Engineer: The target comes from caspase recruitment domain-containing protein 8, isoform X5, of Silurus asotus, and the binder is a 63-residue minibinder.

Target sequence: MFIYLSAADFVDKHRDILIQKVSSVMEIADGLLSKEMINDELYSTIRAAATSPEKMRILYTNCLTFRAVKEEYYTILKKKNPHLVDKLENGSSNA

Starting design: SKEEMKRIIDILDSARLRVFRRLLSPLFQRAAGRRSEEIAEVIAYLNGRLEELEEEEAARAAQ

Computed backbone of the complex, before any changes:
């Protein structure tokens, strides 16, 4: 049994490596938009950013300040990047 | 209150839930602090309920 990390605590703990490793940022943004967790203005700002790390920083700064949004982000992230999530949950630093 | 909103969400059909979500979205974007966090929680609960209803509707349509 892992130490109980909420989905929100997980995505905060691994902010730097998730910014670096996640390339499916627009798929995540699409999911958040469809669920009304971000608005069209923020979505457009994310889309306009030149690189995946820039898009991810915009997400973390502008919408991933809310626990409920972090939880939805985790759900989408696990669907789109299951191997990365599993790796970080089970052996993030020396595994 | 958040709990009263959850009770309302539990009895609404999918069409009304989509309308309610659209009404909550700008309130979420305009709110601050704890109020905005509570609205985000209500939207997340609503999204979960809507997914359940959509699955039930799809299952009935396939019969």
């Amino acid at each position: 049994m892992f130490i109980y990390l909420s989905a929100a605590d997980f995505v905060d703990k691994h902010r730097d490596i998730l910014i670096q490793k996640v390339s499916s940022v627009m798929e995540i943004a699409d999911g958040l938009l469809s669920k009304e967790m971000i608005n069209d203005e923020l979505y457009s700002t994310i889309r306009a950013a030149a690189t995946s790390p820039e898009k991810m920083r915009i997400l973390y700064t502008n919408c991933l300040t809310f626990r409920a949004v972090k939880e939805e982000y985790y759900t989408i992230l696990k669907k789109k990047n299951p191997h990365l999530v599993d790796k970080l949950e089970n052996g993030s630093s020396n595994a | 209150s958040k709990e009263e909103m959850k009770r309302i969400i539990d009895i609404l059909d999918s069409a009304r839930l989509r309308v309610f979500r659209r009404l909550l979205s700008p309130l979420f974007q305009r709110a601050a602090g704890r109020r905005s966090e509570e609205i985000a929680e209500v939207i997340a609960y609503l999204n979960g309920r809507l997914e359940e209803l959509e699955e039930e509707e799809a299952a009935r349509a396939a019969q």

How does the binder sit?

Analyst: All structures and outcomes here are computed predictions, with no experimental measurement behind them. On binder helix 2, Arg21 lies against target Lys35 and Glu36, Ser25 hydrogen-bonds to that glutamate, and Gln29 touches target Asn39. Binder Phe28 meets a hydrophobic patch of target Met37, Phe66 and Val69.

On binder helix 3, Ser36 and Glu37 rest on target Phe66, and Ile43 on target Met37. Binder Glu37 and Asn47 hydrogen-bond to the target backbone at Arg67 and Lys35, respectively.

Engineer: Each variant edits the best binder so far, the parent sequence. What about Lys2 to Ile, away from the interface in helix 1, with Ser25 to Arg, replacing the hydrogen bond to target Glu36?

Analyst: It comes out far behind in the prediction, with no reliable placement on the target. Arginine ought to suit an acidic neighbor, so the contacts leave this unexplained.

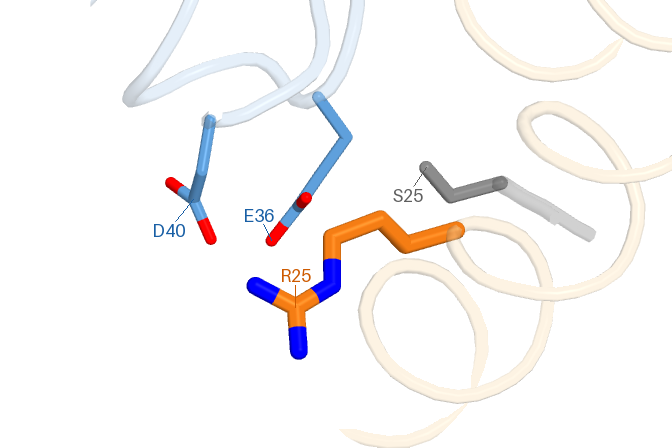
Ser25 to Arg near target Glu36 and Asp40, with the old side chain gray, the new one orange and target residues blue. Dashes in these pictures mark polar contacts in a single prediction; some don't hold up in repeat predictions, and the text doesn't count them.

Engineer: Suppose Ser25 to Arg comes instead with Arg35 to Leu and Leu46 to Ile, two helix 3 positions without steady target contact?

Analyst: That is predicted to bind better and becomes the parent sequence. Arg25 forms salt bridges with target Glu36 and Asp40 and touches target Asn39, while binder Arg22 now meets that Glu36 too. A long, positive side chain plausibly spans acids that serine cannot, though the two opposite outcomes with Arg25 show that its accompanying edits matter.

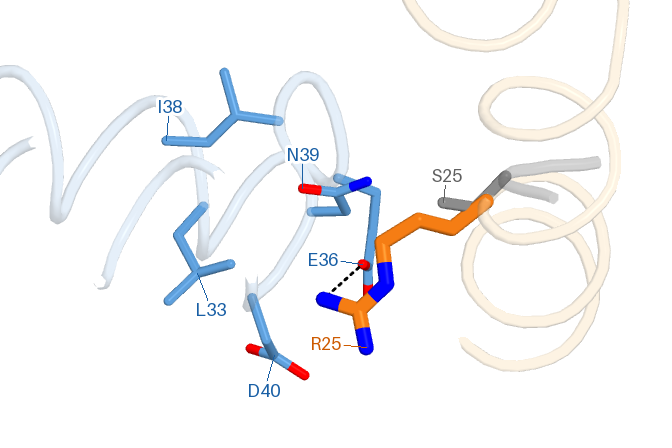
Ser25 to Arg beside target Glu36, Asn39 and Asp40.

Engineer: And Arg21 to Lys with Glu51 to Lys? The arginine lies against target Lys35 and Glu36, and the glutamate, in helix 3, pairs with that lysine.

Analyst: The variant scores far below the parent sequence and finds no convincing pose. Turning a salt bridge into repulsion is a likely cause, though losing arginine's broad, flat tip may contribute.

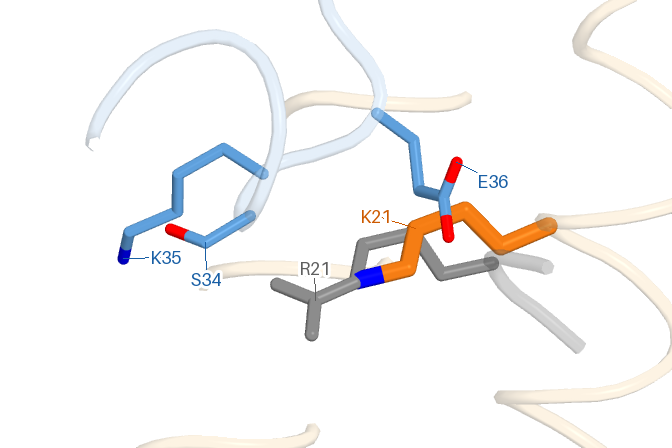
Arg21 to Lys near target Ser34, Lys35 and Glu36.

Engineer: What about Ser14 to Glu, off the interface in helix 2, and Ser36 to Ala, which sits on target Phe66?

Analyst: The pair is predicted to be beneficial, and both carry forward. Ala36 keeps the contact, while Glu14 makes none. A methyl group may suit the aromatic ring better than a hydroxyl, and both new residues favor helices more than serine does.

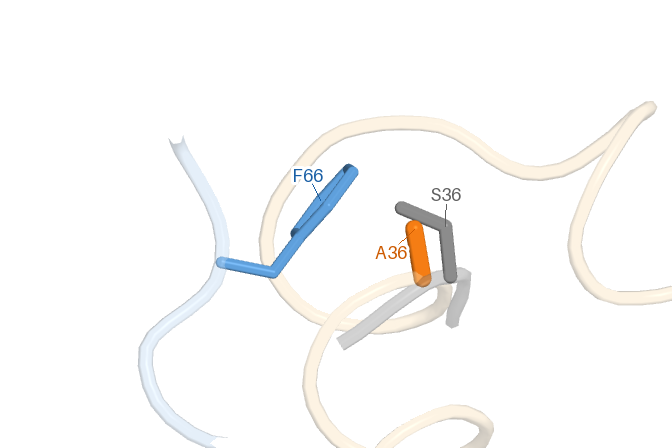
Ser36 to Ala against target Phe66.

Engineer: Take Gln29 to Leu, Ala36 to Trp and Ala40 to Leu. Gln29 hydrogen-bonds to target Asn39, Ala36 touches target Phe66, and Ala40, in helix 3, grazes target Met37, Ala68 and Val69.

Analyst: Predicted binding is much weaker, with no dependable pose. Leucine cannot make that hydrogen bond, and two bulkier side chains may crowd the hydrophobic patch.

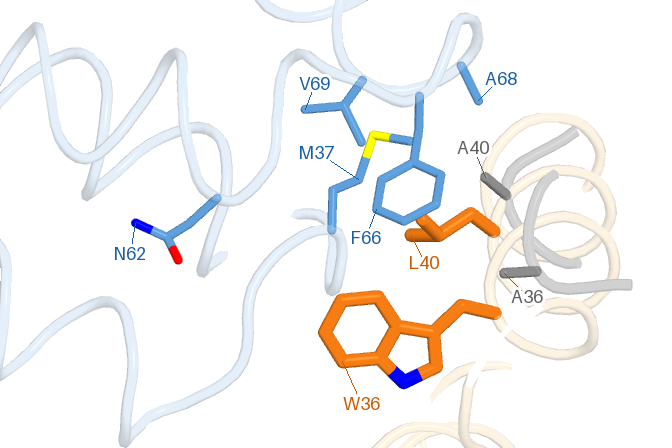
Ala40 to Leu and Ala36 to Trp near target Met37, Phe66, Ala68 and Val69.

Engineer: How about Arg22 to Asn and Ile43 to Phe? Arg22 now has a salt bridge to target Glu36, and Ile43 touches target Glu36 and Met37.

Analyst: They are predicted to be strongly deleterious, leaving the placement uncertain. Asparagine gives up charge and reach, and a rigid ring may not fit where isoleucine does.

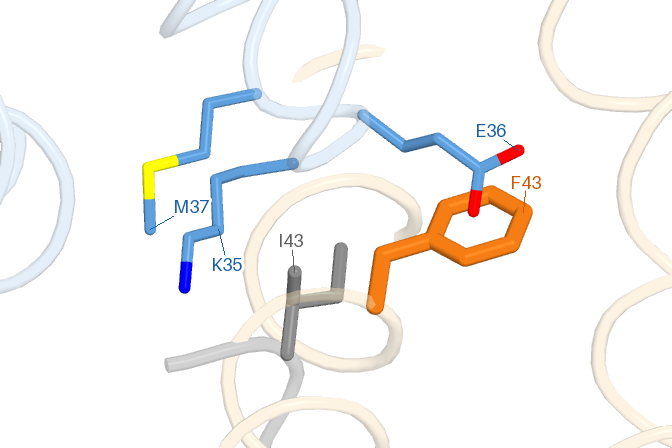
Ile43 to Phe near target Lys35, Glu36 and Met37.

Engineer: Consider Arg21 to Met, Arg25 to Lys and Glu37 to Tyr. The arginines cover target Lys35, Glu36 and Asp40, while Glu37 touches target Phe66 and hydrogen-bonds to the backbone of target Arg67 and Ala68.

Analyst: This falls far behind in the prediction, and no clear complex emerges. It removes a positive charge beside the acids and puts a bulky ring against the target backbone, and either could hurt.

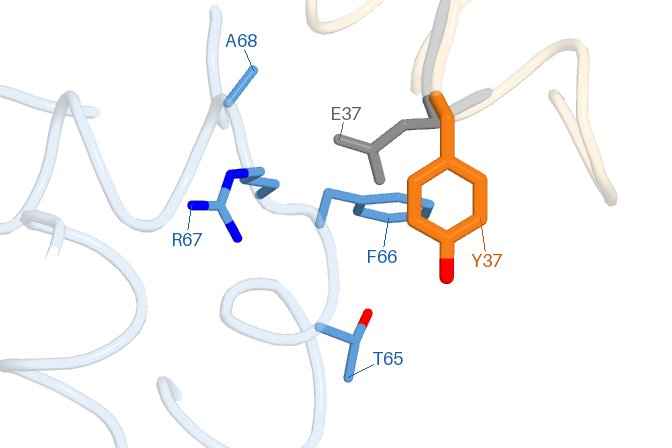
Glu37 to Tyr near target Phe66, Arg67 and Ala68, with the variant laid onto the earlier design's pose.

Engineer: What of Arg22 to Lys, Arg25 to Lys and Asn47 to His? Both arginines pair with target acids, and Asn47 hydrogen-bonds to target Glu72 and the backbone of target Lys35.

Analyst: The variant is predicted to bind far worse, without a trustworthy pose. The charges survive, so arginine's multiple hydrogen-bond donors may matter, or histidine may fit poorly in asparagine's place.

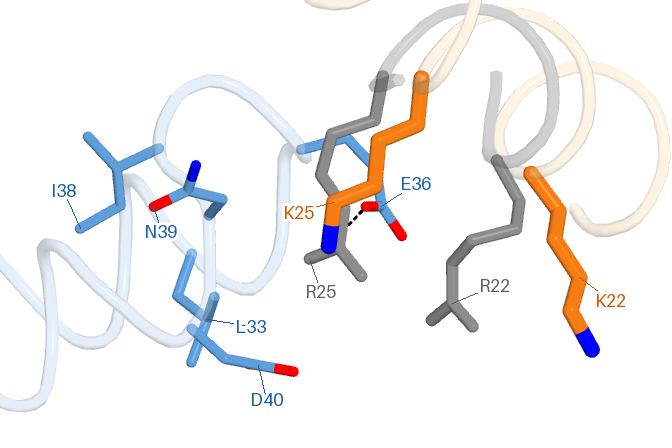
Arg25 to Lys and Arg22 to Lys near target Glu36, Asn39 and Asp40.

Engineer: And Glu37 to Gln with Ala40 to Val? One holds the backbone of target Arg67 and Ala68, and the other skims the hydrophobic patch.

Analyst: That is predicted to be about neutral, so the parent sequence stays. Gln37 still touches target Phe66 but loses the backbone hydrogen bonds. Val40 settles against target Phe66 and Ala68, while binder Phe28 loses target Val69. Gains and losses may cancel.

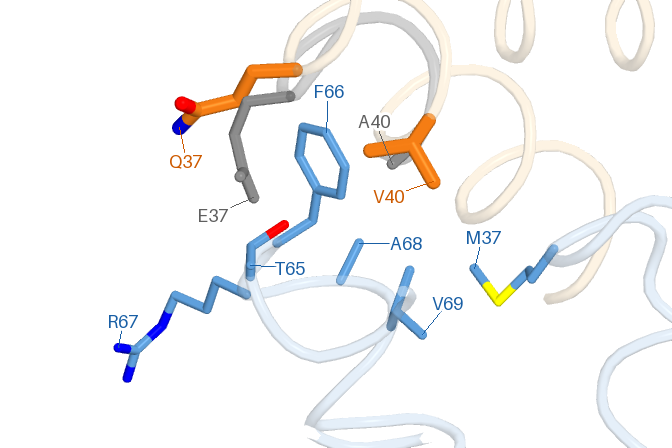
Glu37 to Gln and Ala40 to Val near target Phe66, Arg67, Ala68 and Val69.

Engineer: What about Ile39 to Leu, with no steady target contact in helix 3, and Glu51 to Asp, the partner of target Lys35?

Analyst: The pair comes out ahead in the prediction and is kept. Asp51 retains the salt bridge, though it sits near the like charge of target Glu72. Binder Arg25 gains a hydrogen bond to the backbone of target Ile38, and binder Ile43 loses target Glu36. A small shift in seating may be responsible, but neither edit is isolated.

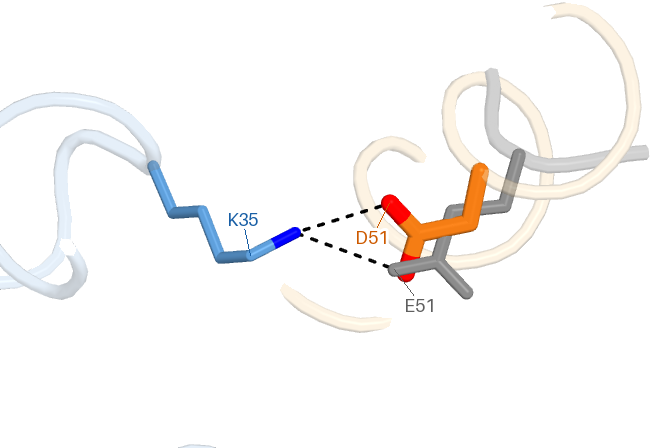
Edit Glu51 to Asp beside target Lys35.

Engineer: Next, Phe28 to Leu and Ala44 to Gly? The ring contacts target Phe66 and Val69, and the alanine, in helix 3, brushes target Met37 and Ala68.

Analyst: It scores far below the parent sequence. Leu28 reaches only target Phe66, and Gly44 just skims target Met37. Binder Ala40 gains contact with that Phe66, but binder Arg25 loses its salt bridge to target Asp40. Smaller side chains probably underfill the patch, and glycine may loosen the helix.

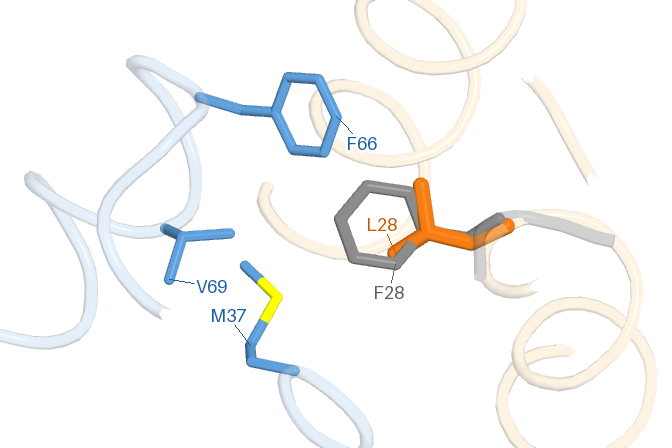
Phe28 to Leu near target Met37, Phe66 and Val69.

Engineer: Suppose Glu37 to Ser, Ala40 to Leu and Asn47 to Ala? Glu37 and Asn47 bond to the backbone of target Arg67 and Lys35, and Ala40 lightly meets the patch.

Analyst: These are predicted to be highly deleterious, with no settled pose. Both backbone anchors probably go, and leucine may be too large where valine is tolerated.

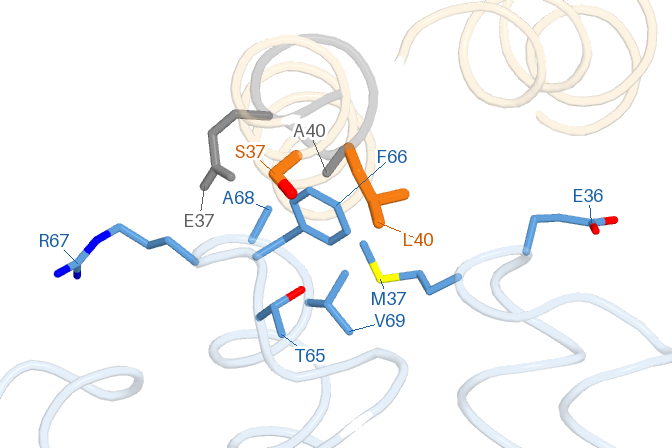
Glu37 to Ser and Ala40 to Leu near target Met37, Phe66 and Arg67, with the variant laid onto the earlier design's pose.

Engineer: How about Arg25 to Gln and Ala40 to Asp? Arg25 bonds to target Glu36, Asp40 and the Ile38 backbone, while Ala40 borders the patch.

Analyst: The variant is predicted to bind much more weakly and cannot be placed with confidence. Glutamine forms no salt bridges, and aspartate's charge among hydrophobic groups is probably costly.

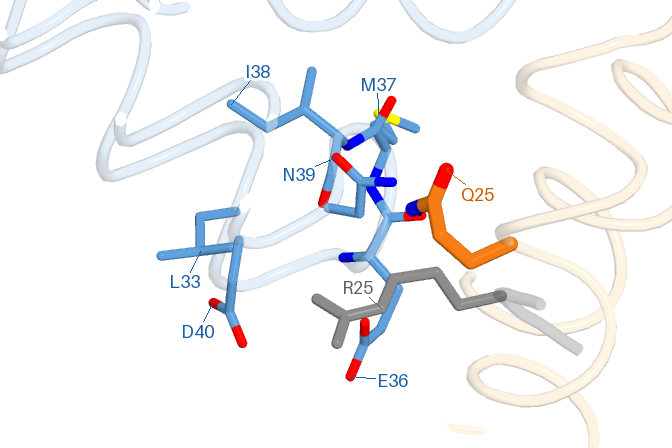
Arg25 to Gln near target Glu36, Ile38 and Asp40.

Engineer: And Arg22 to His, Gln29 to Glu and Glu37 to Ser? They currently engage target Glu36, Asn39, and Phe66 with Arg67, respectively.

Analyst: The prediction puts this far behind, with its position unresolved. The first two edits make helix 2 less positive opposite an acidic surface, and serine may be too short to replace glutamate.

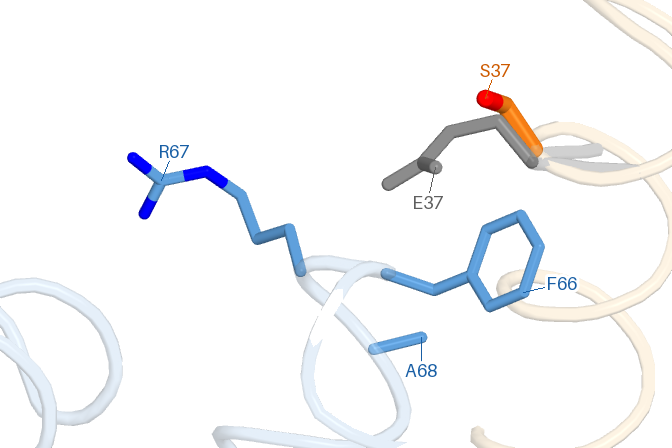
Glu37 to Ser near target Phe66, Arg67 and Ala68, with the variant laid onto the earlier design's pose.

Engineer: What about Lys2 to Ile with Pro26 to Glu, in helix 2? Neither has a steady target contact.

Analyst: This scores above the parent sequence and replaces it. Both positions stay off the target, while binder Gln29 trades packing on target Asn39 for a hydrogen bond. Removing proline may steady helix 2, though the contacts cannot establish that. Ile2 also appears in the poorly scoring first variant, so its effect seems to depend on context.

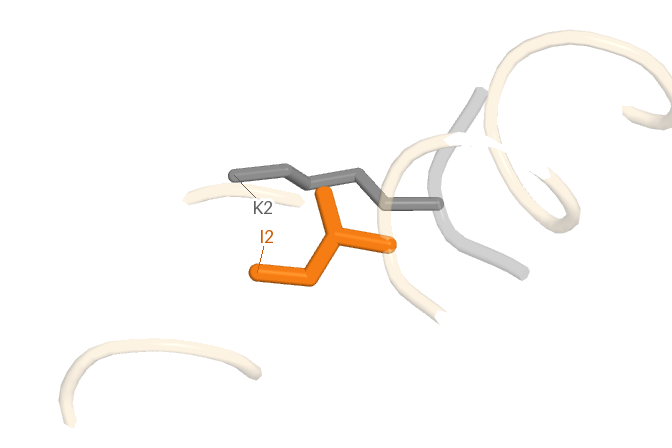
Lys2 to Ile, with no target residue close enough to be drawn.

Engineer: Take Arg25 to Leu, at the target's Glu36 and Asp40, and Ala36 to Ile, on target Phe66.

Analyst: Predicted binding is far worse, and no credible pose appears. Leucine offers the acids no partner, and branched isoleucine may crowd the ring.

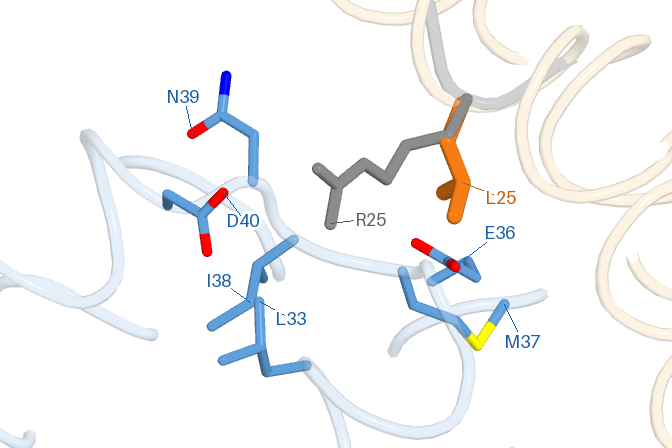
Arg25 to Leu near target Glu36, Ile38 and Asp40, with the variant laid onto the earlier design's pose.

Engineer: And Arg25 to Tyr with Glu37 to Tyr, where the old residues hold the target's two acids and its Arg67 backbone?

Analyst: That scores far below the parent sequence, again without a reliable arrangement. Tyrosine can hydrogen-bond, but it lacks arginine's charge, and its stiff ring may fit neither site.

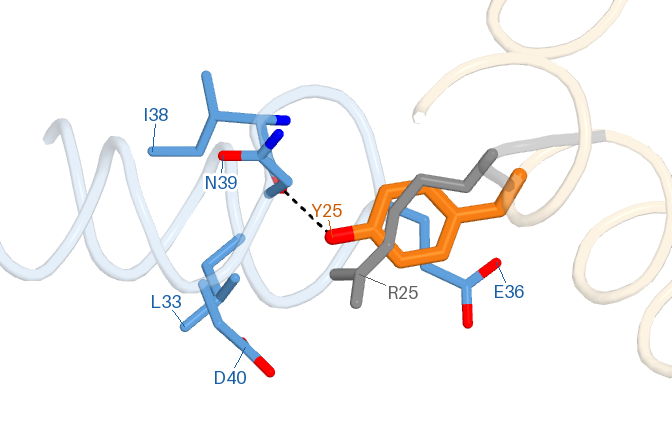
Arg25 to Tyr near target Glu36, Asn39 and Asp40.

Engineer: Which design is best overall?

Analyst: The one accumulating Lys2 to Ile, Ser14 to Glu, Ser25 to Arg, Pro26 to Glu, Arg35 to Leu, Ser36 to Ala, Ile39 to Leu, Leu46 to Ile and Glu51 to Asp. It is predicted to bind far better than the start, with a confidently modelled interface.

Final design: SIEEMKRIIDILDEARLRVFRRLLRELFQRAAGRLAEELAEVIAYINGRLDELEEEEAARAAQ

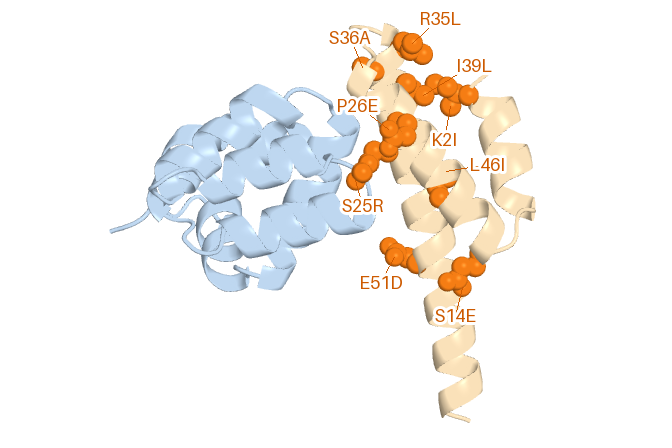
The whole final complex, with the target pale blue, the binder pale orange and side chains that differ from the start as orange spheres.

Engineer: So what does this target want from a binder?

Analyst: The predictions favor arginines at binder positions 21, 22 and 25 around target Glu36, with Arg25 also reaching target Asp40 and the Ile38 backbone. Target Lys35 suits an acid at binder position 51 and Asn47 against its backbone, while target Asn39 suits the amide of binder Gln29.

For target Met37 and Phe66, they favor binder Phe28 and Ile43, with small residues at 36 and 40. Binder Glu37 holds the target's Arg67 backbone, although glutamine is tolerated there alongside Val40.

Since every variant combines edits, the warnings for single positions are inferences. The predictions argue against replacing the arginines, even with lysine, putting a positive charge opposite target Lys35, shrinking the side chains that cover the hydrophobic patch, or pushing bulk or charge into it.